User: An arginine on a strand, with hydrophobic residues and glycine-rich loops nearby, marks this site on a GFA family protein from a Verrucomicrobiota bacterium. The binder is a 67-residue minibinder.

Target: MEIAGGCLCGGTRYVLKVAPFSLVDCHCHDCRRSCGAPCVTWGSVRRADLIIGGREPRKVAHAGRIRSFAACCGTHLFFEESSDSETIDVTIASLDDPAPFAPQKVIWLEDKLPWVVIDQSLPSFPRSSAEGESKKNKTEKVKKSYKGSNGIEK

Starting binder: NEEEERKQDAANFEILKVLAKQYGIEMSDEEIKAFLQWLKEQGKEFGIPDYFKEAVKEFREYVKEQQ

A model of the two together, with the target as the first chain:
Amino acid sequence: MEIAGGCLCGGTRYVLKVAPFSLVDCHCHDCRRSCGAPCVTWGSVRRADLIIGGREPRKVAHAGRIRSFAACCGTHLFFEESSDSETIDVTIASLDDPAPFAPQKVIWLEDKLPWVVIDQSLPSFPRSSAEGESKKNKTEKVKKSYKGSNGIEK
Amino acid sequence: NEEEERKQDAANFEILKVLAKQYGIEMSDEEIKAFLQWLKEQGKEFGIPDYFKEAVKEFREYVKEQQ
């Protein structure tokens, strides 16, 4: 089953060949700032399972990660740990039918805004869910790093 | 370059095929390719999810008028 999505104005469209995995709500600072939202729901697919068409997205490199925005209207569509990462993340809210793809975890609670309510039944993590805090973003040695947003590490 | 355009056309074709299915519109591969070419010639945005049906209708009227 193919799962379609796209940007606000329709100029960039995409298809996922398979259901996205690693569904998370990320509250990290960079996700909040890049989307202008209190948190972002992400899902992952392998690069080969993502087809992008229409107008080529604009890529923005920040803190070693890559965020893709629709060049036509600014919709945040994709996130990549690097240009060579095996997976690419998709903003679930940009799917045509996002309802089946609810988050299974909540990450980066330490950056969560105090007035945002979360689903208490979900596993939640102060930072990434991988190995708890074993990776502790490299910039943590620099006090209060905005780079704390490997935000969608699953 | 010509290889990049060919890859982009293949991606756009697959996306239009999915959109046609999503909206319940029967379009052959040949019609989808012609529709993609027509969109380019008209300078129209590739995917317009809220208006996809109207775009296909407009295209089909265009094709009829060329006969």

What kind of evidence do we have?

Advisor: Every structure and outcome here is a computed prediction, with no assay behind it. Each variant is made from the running best and compared with it.

User: Binder N12, in helix 1, hydrogen-bonds to the backbone of target G54. Before I order N12D, does it hurt binding?

Advisor: No, it is predicted to be essentially neutral. Aspartate keeps the bond to G54, so a similarly sized polar group seems to serve equally well. N12 stays.

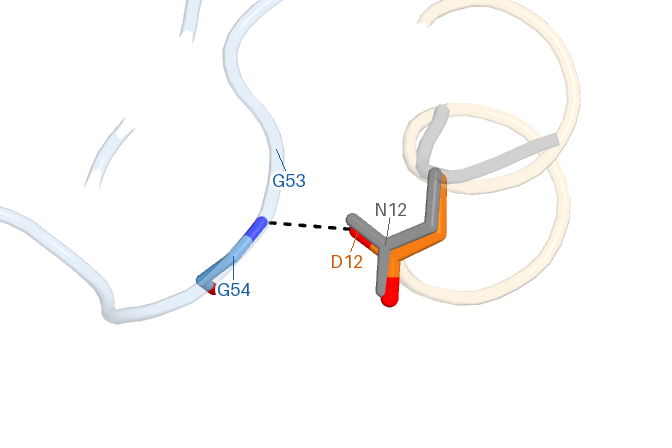
N12D beside target G53 and G54, with the old side chain gray, the new one orange and target residues blue. Throughout, dashed lines are the polar contacts of just the one model drawn; some don't hold up in repeat predictions, and the text doesn't count them.

User: Binder G47, in a loop, grazes target C9, G10, G11 and R13. How does G47N affect recognition?

Advisor: Predicted recognition looks essentially the same. Asparagine rests against target G11 and hydrogen-bonds to its backbone, yet this brings no clear benefit. G47 stays.

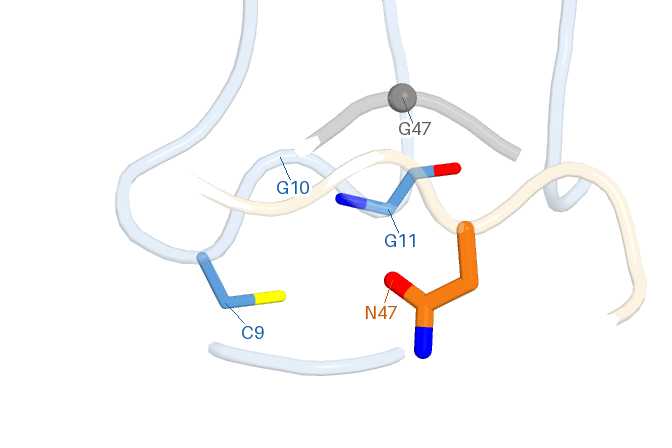
G47N near target C9, G10 and G11, with the old binder overlaid on the new pose.

User: Binder Q8, in helix 1, brushes target I52, G53 and G54. What would you expect Q8H to do to binding strength?

Advisor: Probably nothing, by the prediction. Histidine meets target G54 and hydrogen-bonds to its backbone, but this edge of the interface may contribute little. Q8 stays.

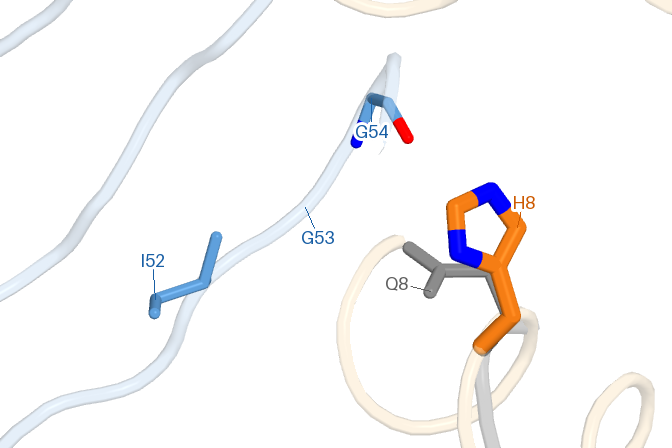
Q8H beside target I52, G53 and G54.

User: Back to binder G47 and its light contact with the target's C9 loop. Does G47V gain or lose affinity?

Advisor: Neither; computed affinity is about unchanged. Valine finds no lasting contact, while binder I15 loses target I51 and binder F46 loses target G53. Those particular contacts seem dispensable here. The starting design remains the running best.

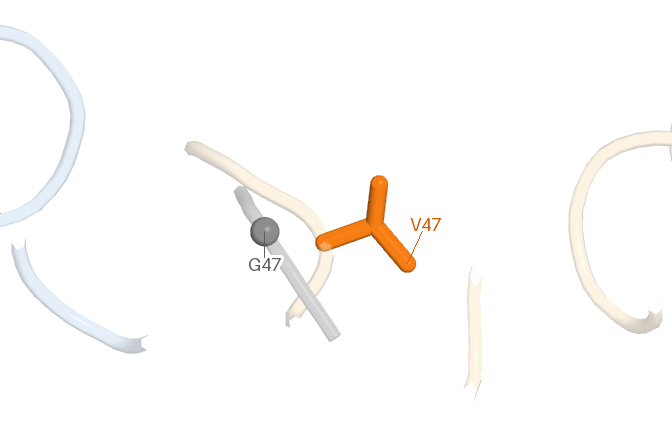
G47V, with the old binder overlaid on the new pose and no target residue close enough to draw.

User: Binder I15, in helix 1, lies against target R13, Y14, V15, I51 and G53, and V18 against target E2 and V15. Q8 skims the G54 region, and loop residue I48 skims target G10. Should we expect Q8L+I15L+V18F+I48T to improve the binder?

Advisor: No, expect a decline. Binder L15 loses I51, while F18 adds target K17 and I51. Binder L8 and T48 touch only lightly. Elsewhere, binder Y23 bonds to target R13 and binder E45 meets target R55. Reshaping the hydrophobic face may spoil its fit, but no single mutation can be blamed. None is kept.

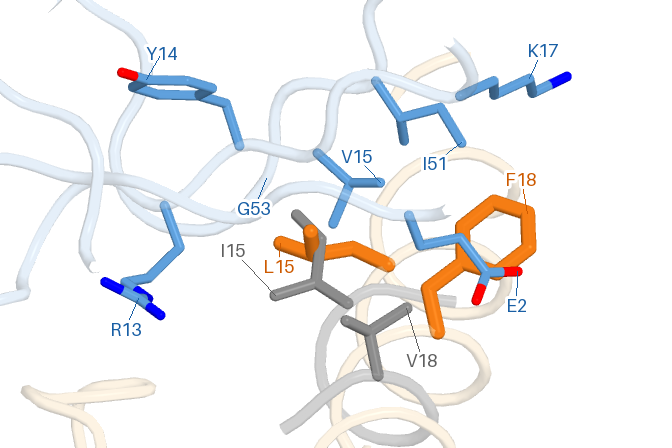
I15L and V18F among target E2, R13, Y14, V15, K17, I51 and G53.

User: Binder Q22, in helix 1, hydrogen-bonds to target D96. Before I order Q22N, does it hurt binding?

Advisor: No, it is predicted to help. Asparagine gives up D96, settles against target M1 and E2, and hydrogen-bonds to the E2 backbone. The shorter amide probably suits the distance to that backbone. This variant becomes the running best.

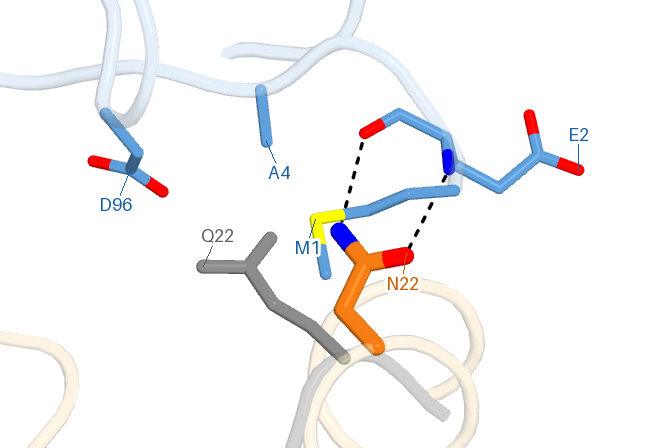
Q22N with target M1, E2, A4 and D96.

User: With binder N22 now holding target M1 and E2, what does N22S do to recognition?

Advisor: Recognition suffers in the prediction. Serine keeps no stable contact, probably because it is too short. Binder P49 gains contact with target R13, but binder E14 ends up near the like charge of target E2. N22 stays.

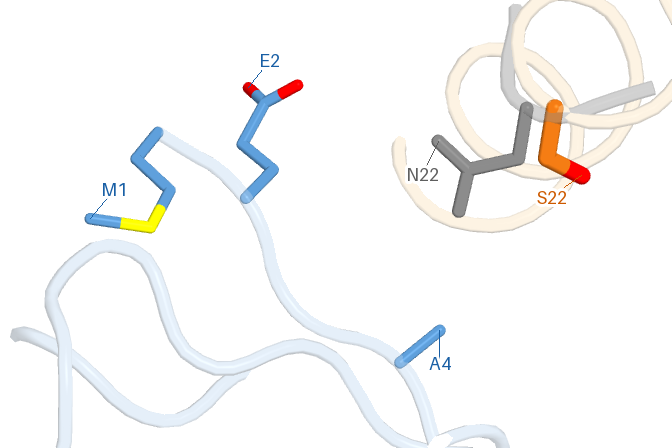
N22S near target M1, E2 and A4.

User: Binder A11, in helix 1, just reaches target I51 and I52. What should A11K do to binding strength?

Advisor: Probably nothing, going by the model. Lysine lies against I51, presumably through its hydrocarbon stem, but gains no charged partner. A11 stays.

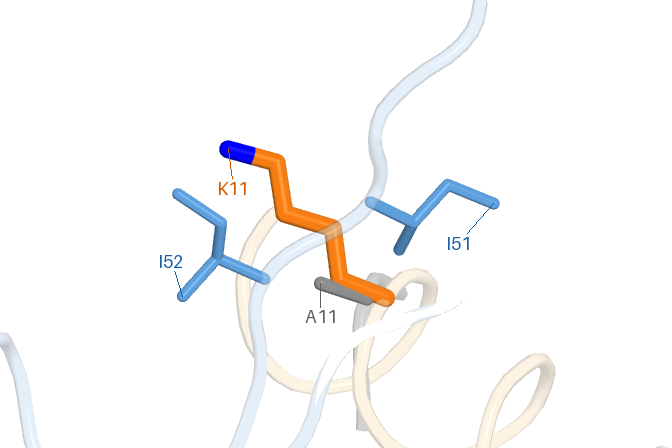
A11K beside target I51 and I52.

User: Binder V18 sits against target E2 and V15. Does V18W gain or lose affinity?

Advisor: It loses a great deal of predicted affinity. The model cannot place the binder reliably, so there are no new contacts to interpret. Tryptophan is plausibly too bulky for the space valine fills. V18 stays.

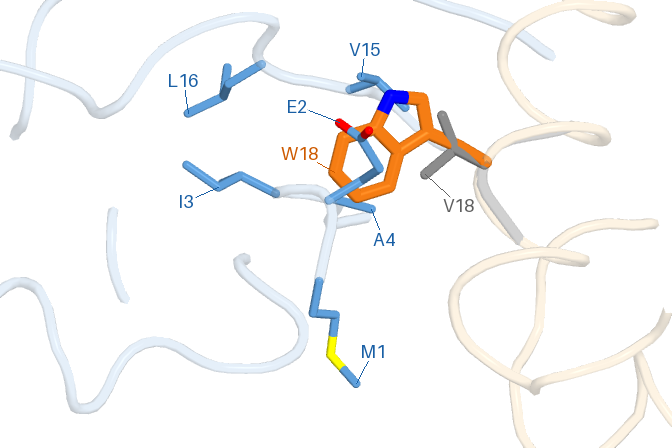
V18W overlaid on the earlier pose, near target M1, E2, I3, A4, V15 and L16.

User: Binder I15 covers target R13, Y14, V15 and I51, and N22 holds M1 and E2. Binder K21 in helix 1 and E45 in the loop form salt bridges with target E2 and R55, respectively. Should I15V+K21R+N22E+E45F improve the binder?

Advisor: No, a decline is predicted. Binder V15 retains only target R13, E22 sits near the like charge of target D96, and F45 finds no regular partner. R21 preserves the bridge to E2. Thinner packing and charge repulsion are both plausible causes, though this variant cannot separate them. The running best stands.

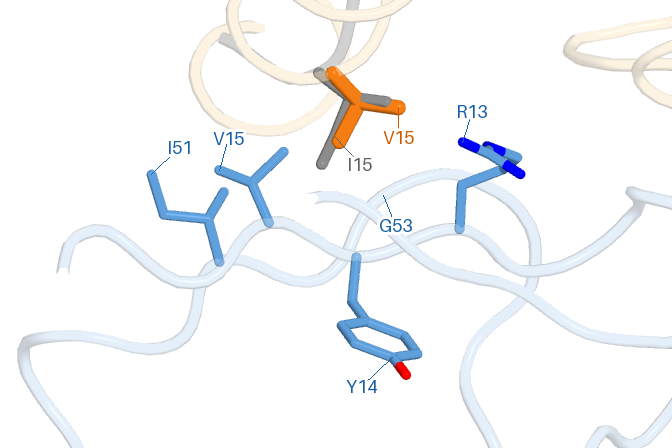
I15V with target R13, Y14, V15, I51 and G53.

User: Take binder V18 again, against target E2 and V15. Before I order V18Q, does it hurt binding?

Advisor: Yes, predicted binding suffers badly, and no dependable binding arrangement emerges. Glutamine is longer and polar, probably a poor neighbor for target V15. Together with tryptophan, this suggests the position needs a side chain both compact and hydrophobic. V18 stays.

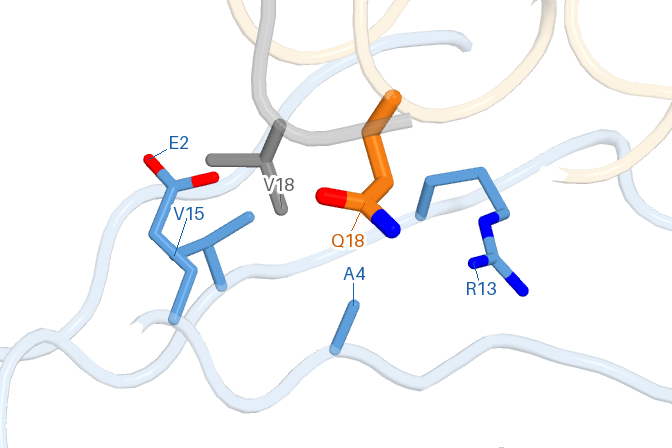
V18Q near target E2, A4, R13 and V15.

User: Binder K17, in helix 1, has no consistent contact with the target. How does K17R affect recognition?

Advisor: Predicted recognition improves. Arginine forms a salt bridge with target E2, although binder E14 also comes near that negative charge. The longer reach and broad guanidinium group probably allow a pairing that lysine misses. This is the new running best.

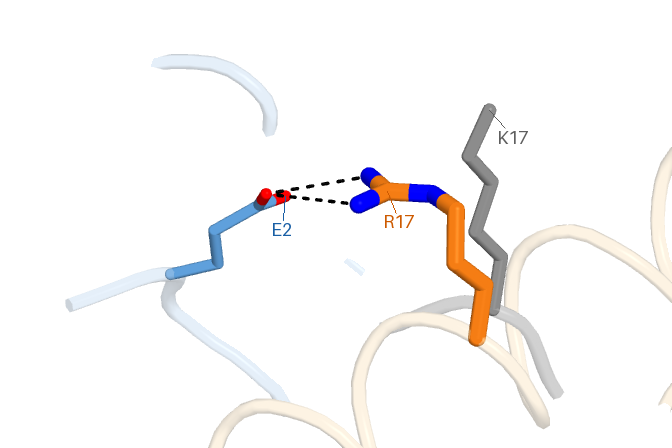
K17R beside target E2.

User: Binder R17 pairs with target E2, and L19, in helix 1, leans on target R13. In the loop, E45 touches target G11 and pairs with R55, while G47 bonds backbone to backbone with target G10. What should R17L+L19I+E45A+G47A do to binding strength?

Advisor: Probably weaken it, the prediction says. Both salt bridges go, I19 only grazes R13, and A45 skims the target's C9 loop. The A47 backbone bonds to R13, and binder I15 trades target Y14 for I52. Since R17 helps when introduced alone, its loss is a likely contributor. None of these is carried forward.

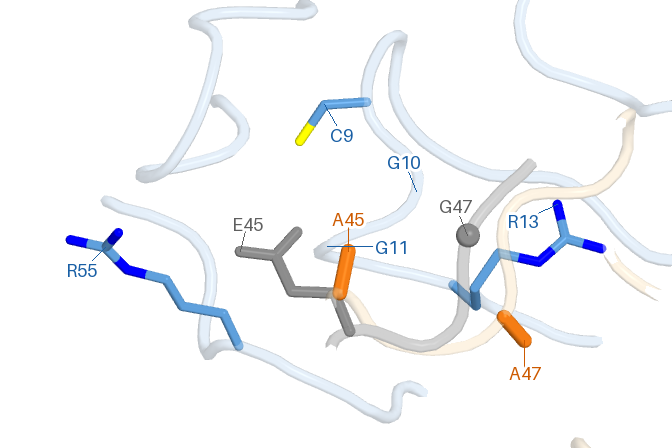
E45A and G47A with target C9, G10, G11, R13 and R55.

User: Binder I15 and V18 cover the patch around target V15, E45 meets target G11 and R55, and loop residue F46 rests on target R13, G53 and G54. Does I15V+V18N+E45Q+F46S gain or lose affinity?

Advisor: It loses heavily in the prediction, leaving the binder's placement uncertain. Polar residues at 18 and 46, with a smaller one at 15, probably strip away much of the hydrophobic face. That agrees with V18Q, though the individual effects are unknown. The running best is unchanged.

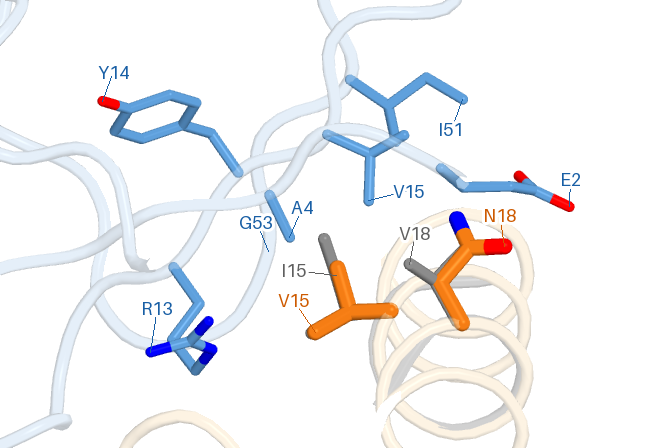
I15V and V18N overlaid on the earlier pose, near target E2, A4, R13, Y14, V15, I51 and G53.

User: Binder I15, L19 and F46 all touch target R13, and E45 pairs with target R55. Should we expect I15L+L19N+E45D+F46N to improve things?

Advisor: No, expect a steep decline, with no trustworthy model of the complex. Asparagines at 19 and 46 remove hydrophobic surface around R13, which may matter even with V18 intact. The changes at 15 and 45 could also contribute. All are dropped.

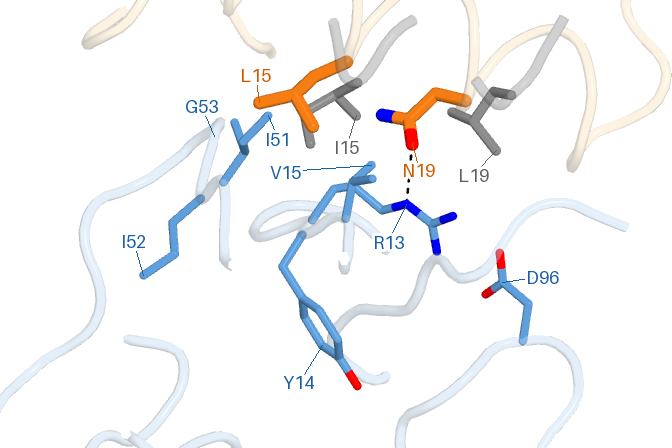
I15L and L19N near target R13, Y14, V15, I51, I52, G53 and D96.

User: Binder L19 contacts target R13, E45 contacts G11 and R55, F46 contacts R13, G53 and G54, and I48 now contacts target C9. Before I order L19M+E45I+F46L+I48G, does it hurt binding?

Advisor: No, it is predicted to help greatly. M19 and L46 keep their predecessors' partners, I45 gives up the salt bridge and lies against target G10 and G11, and G48 only brushes G10 and R13. Binder I15 adds target I52, Y23 hydrogen-bonds to target D96, and the G47 backbone bonds to R13, while K21 loses its bridge to E2.

Hydrophobic side chains plus a flexible glycine may let the loop seat more closely, but no mutation can claim the credit alone. This variant becomes the running best.

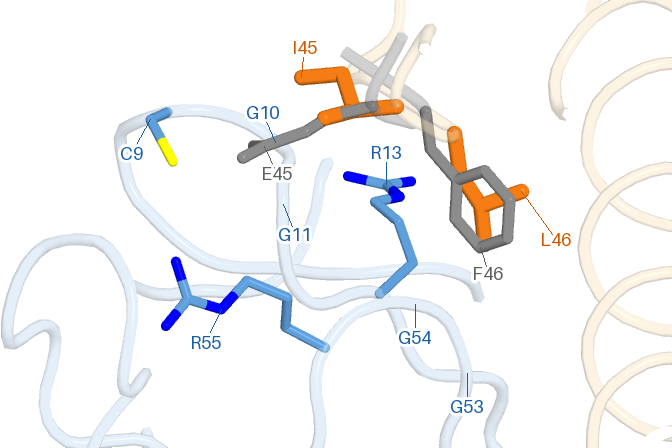
F46L and E45I with target C9, G10, G11, R13, G53, G54 and R55.

User: Which design is best overall?

Advisor: That one, carrying K17R+L19M+Q22N+E45I+F46L+I48G. Its interface is modelled with confidence, and it is predicted to bind far better than the start.

Final binder: NEEEERKQDAANFEILRVMAKNYGIEMSDEEIKAFLQWLKEQGKILGGPDYFKEAVKEFREYVKEQQ

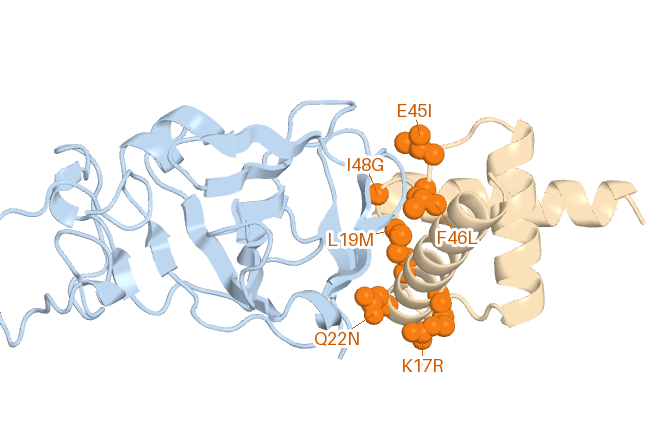
The final complex, with the target pale blue, the binder pale orange and side chains that differ from the start as orange spheres.

User: What does this target want from a binder?

Advisor: The predictions favor a closely fitted hydrophobic face. Binder I15 spans target R13, Y14, V15 and I51 to G53, with a compact V18 against target V15. M19 and L46 flank R13, and I45 covers G10 and G11, beside a glycine pair whose G47 backbone bonds to the target. Support for the choices at 19, 45, 46 and 48 comes only from combined mutations.

At the rim, they favor polar groups of suitable length: arginine at 17 for the charge of target E2, and asparagine at 22 for its backbone. N12 and Y23 add hydrogen bonds to target G54 and D96, while extra side-chain contacts at 8, 11 and 47 bring no clear gain.

They argue against bulky or polar residues at 18 and serine at 22. More tentatively, avoid replacing I15, placing an acid near target D96, or making 19 and 46 polar.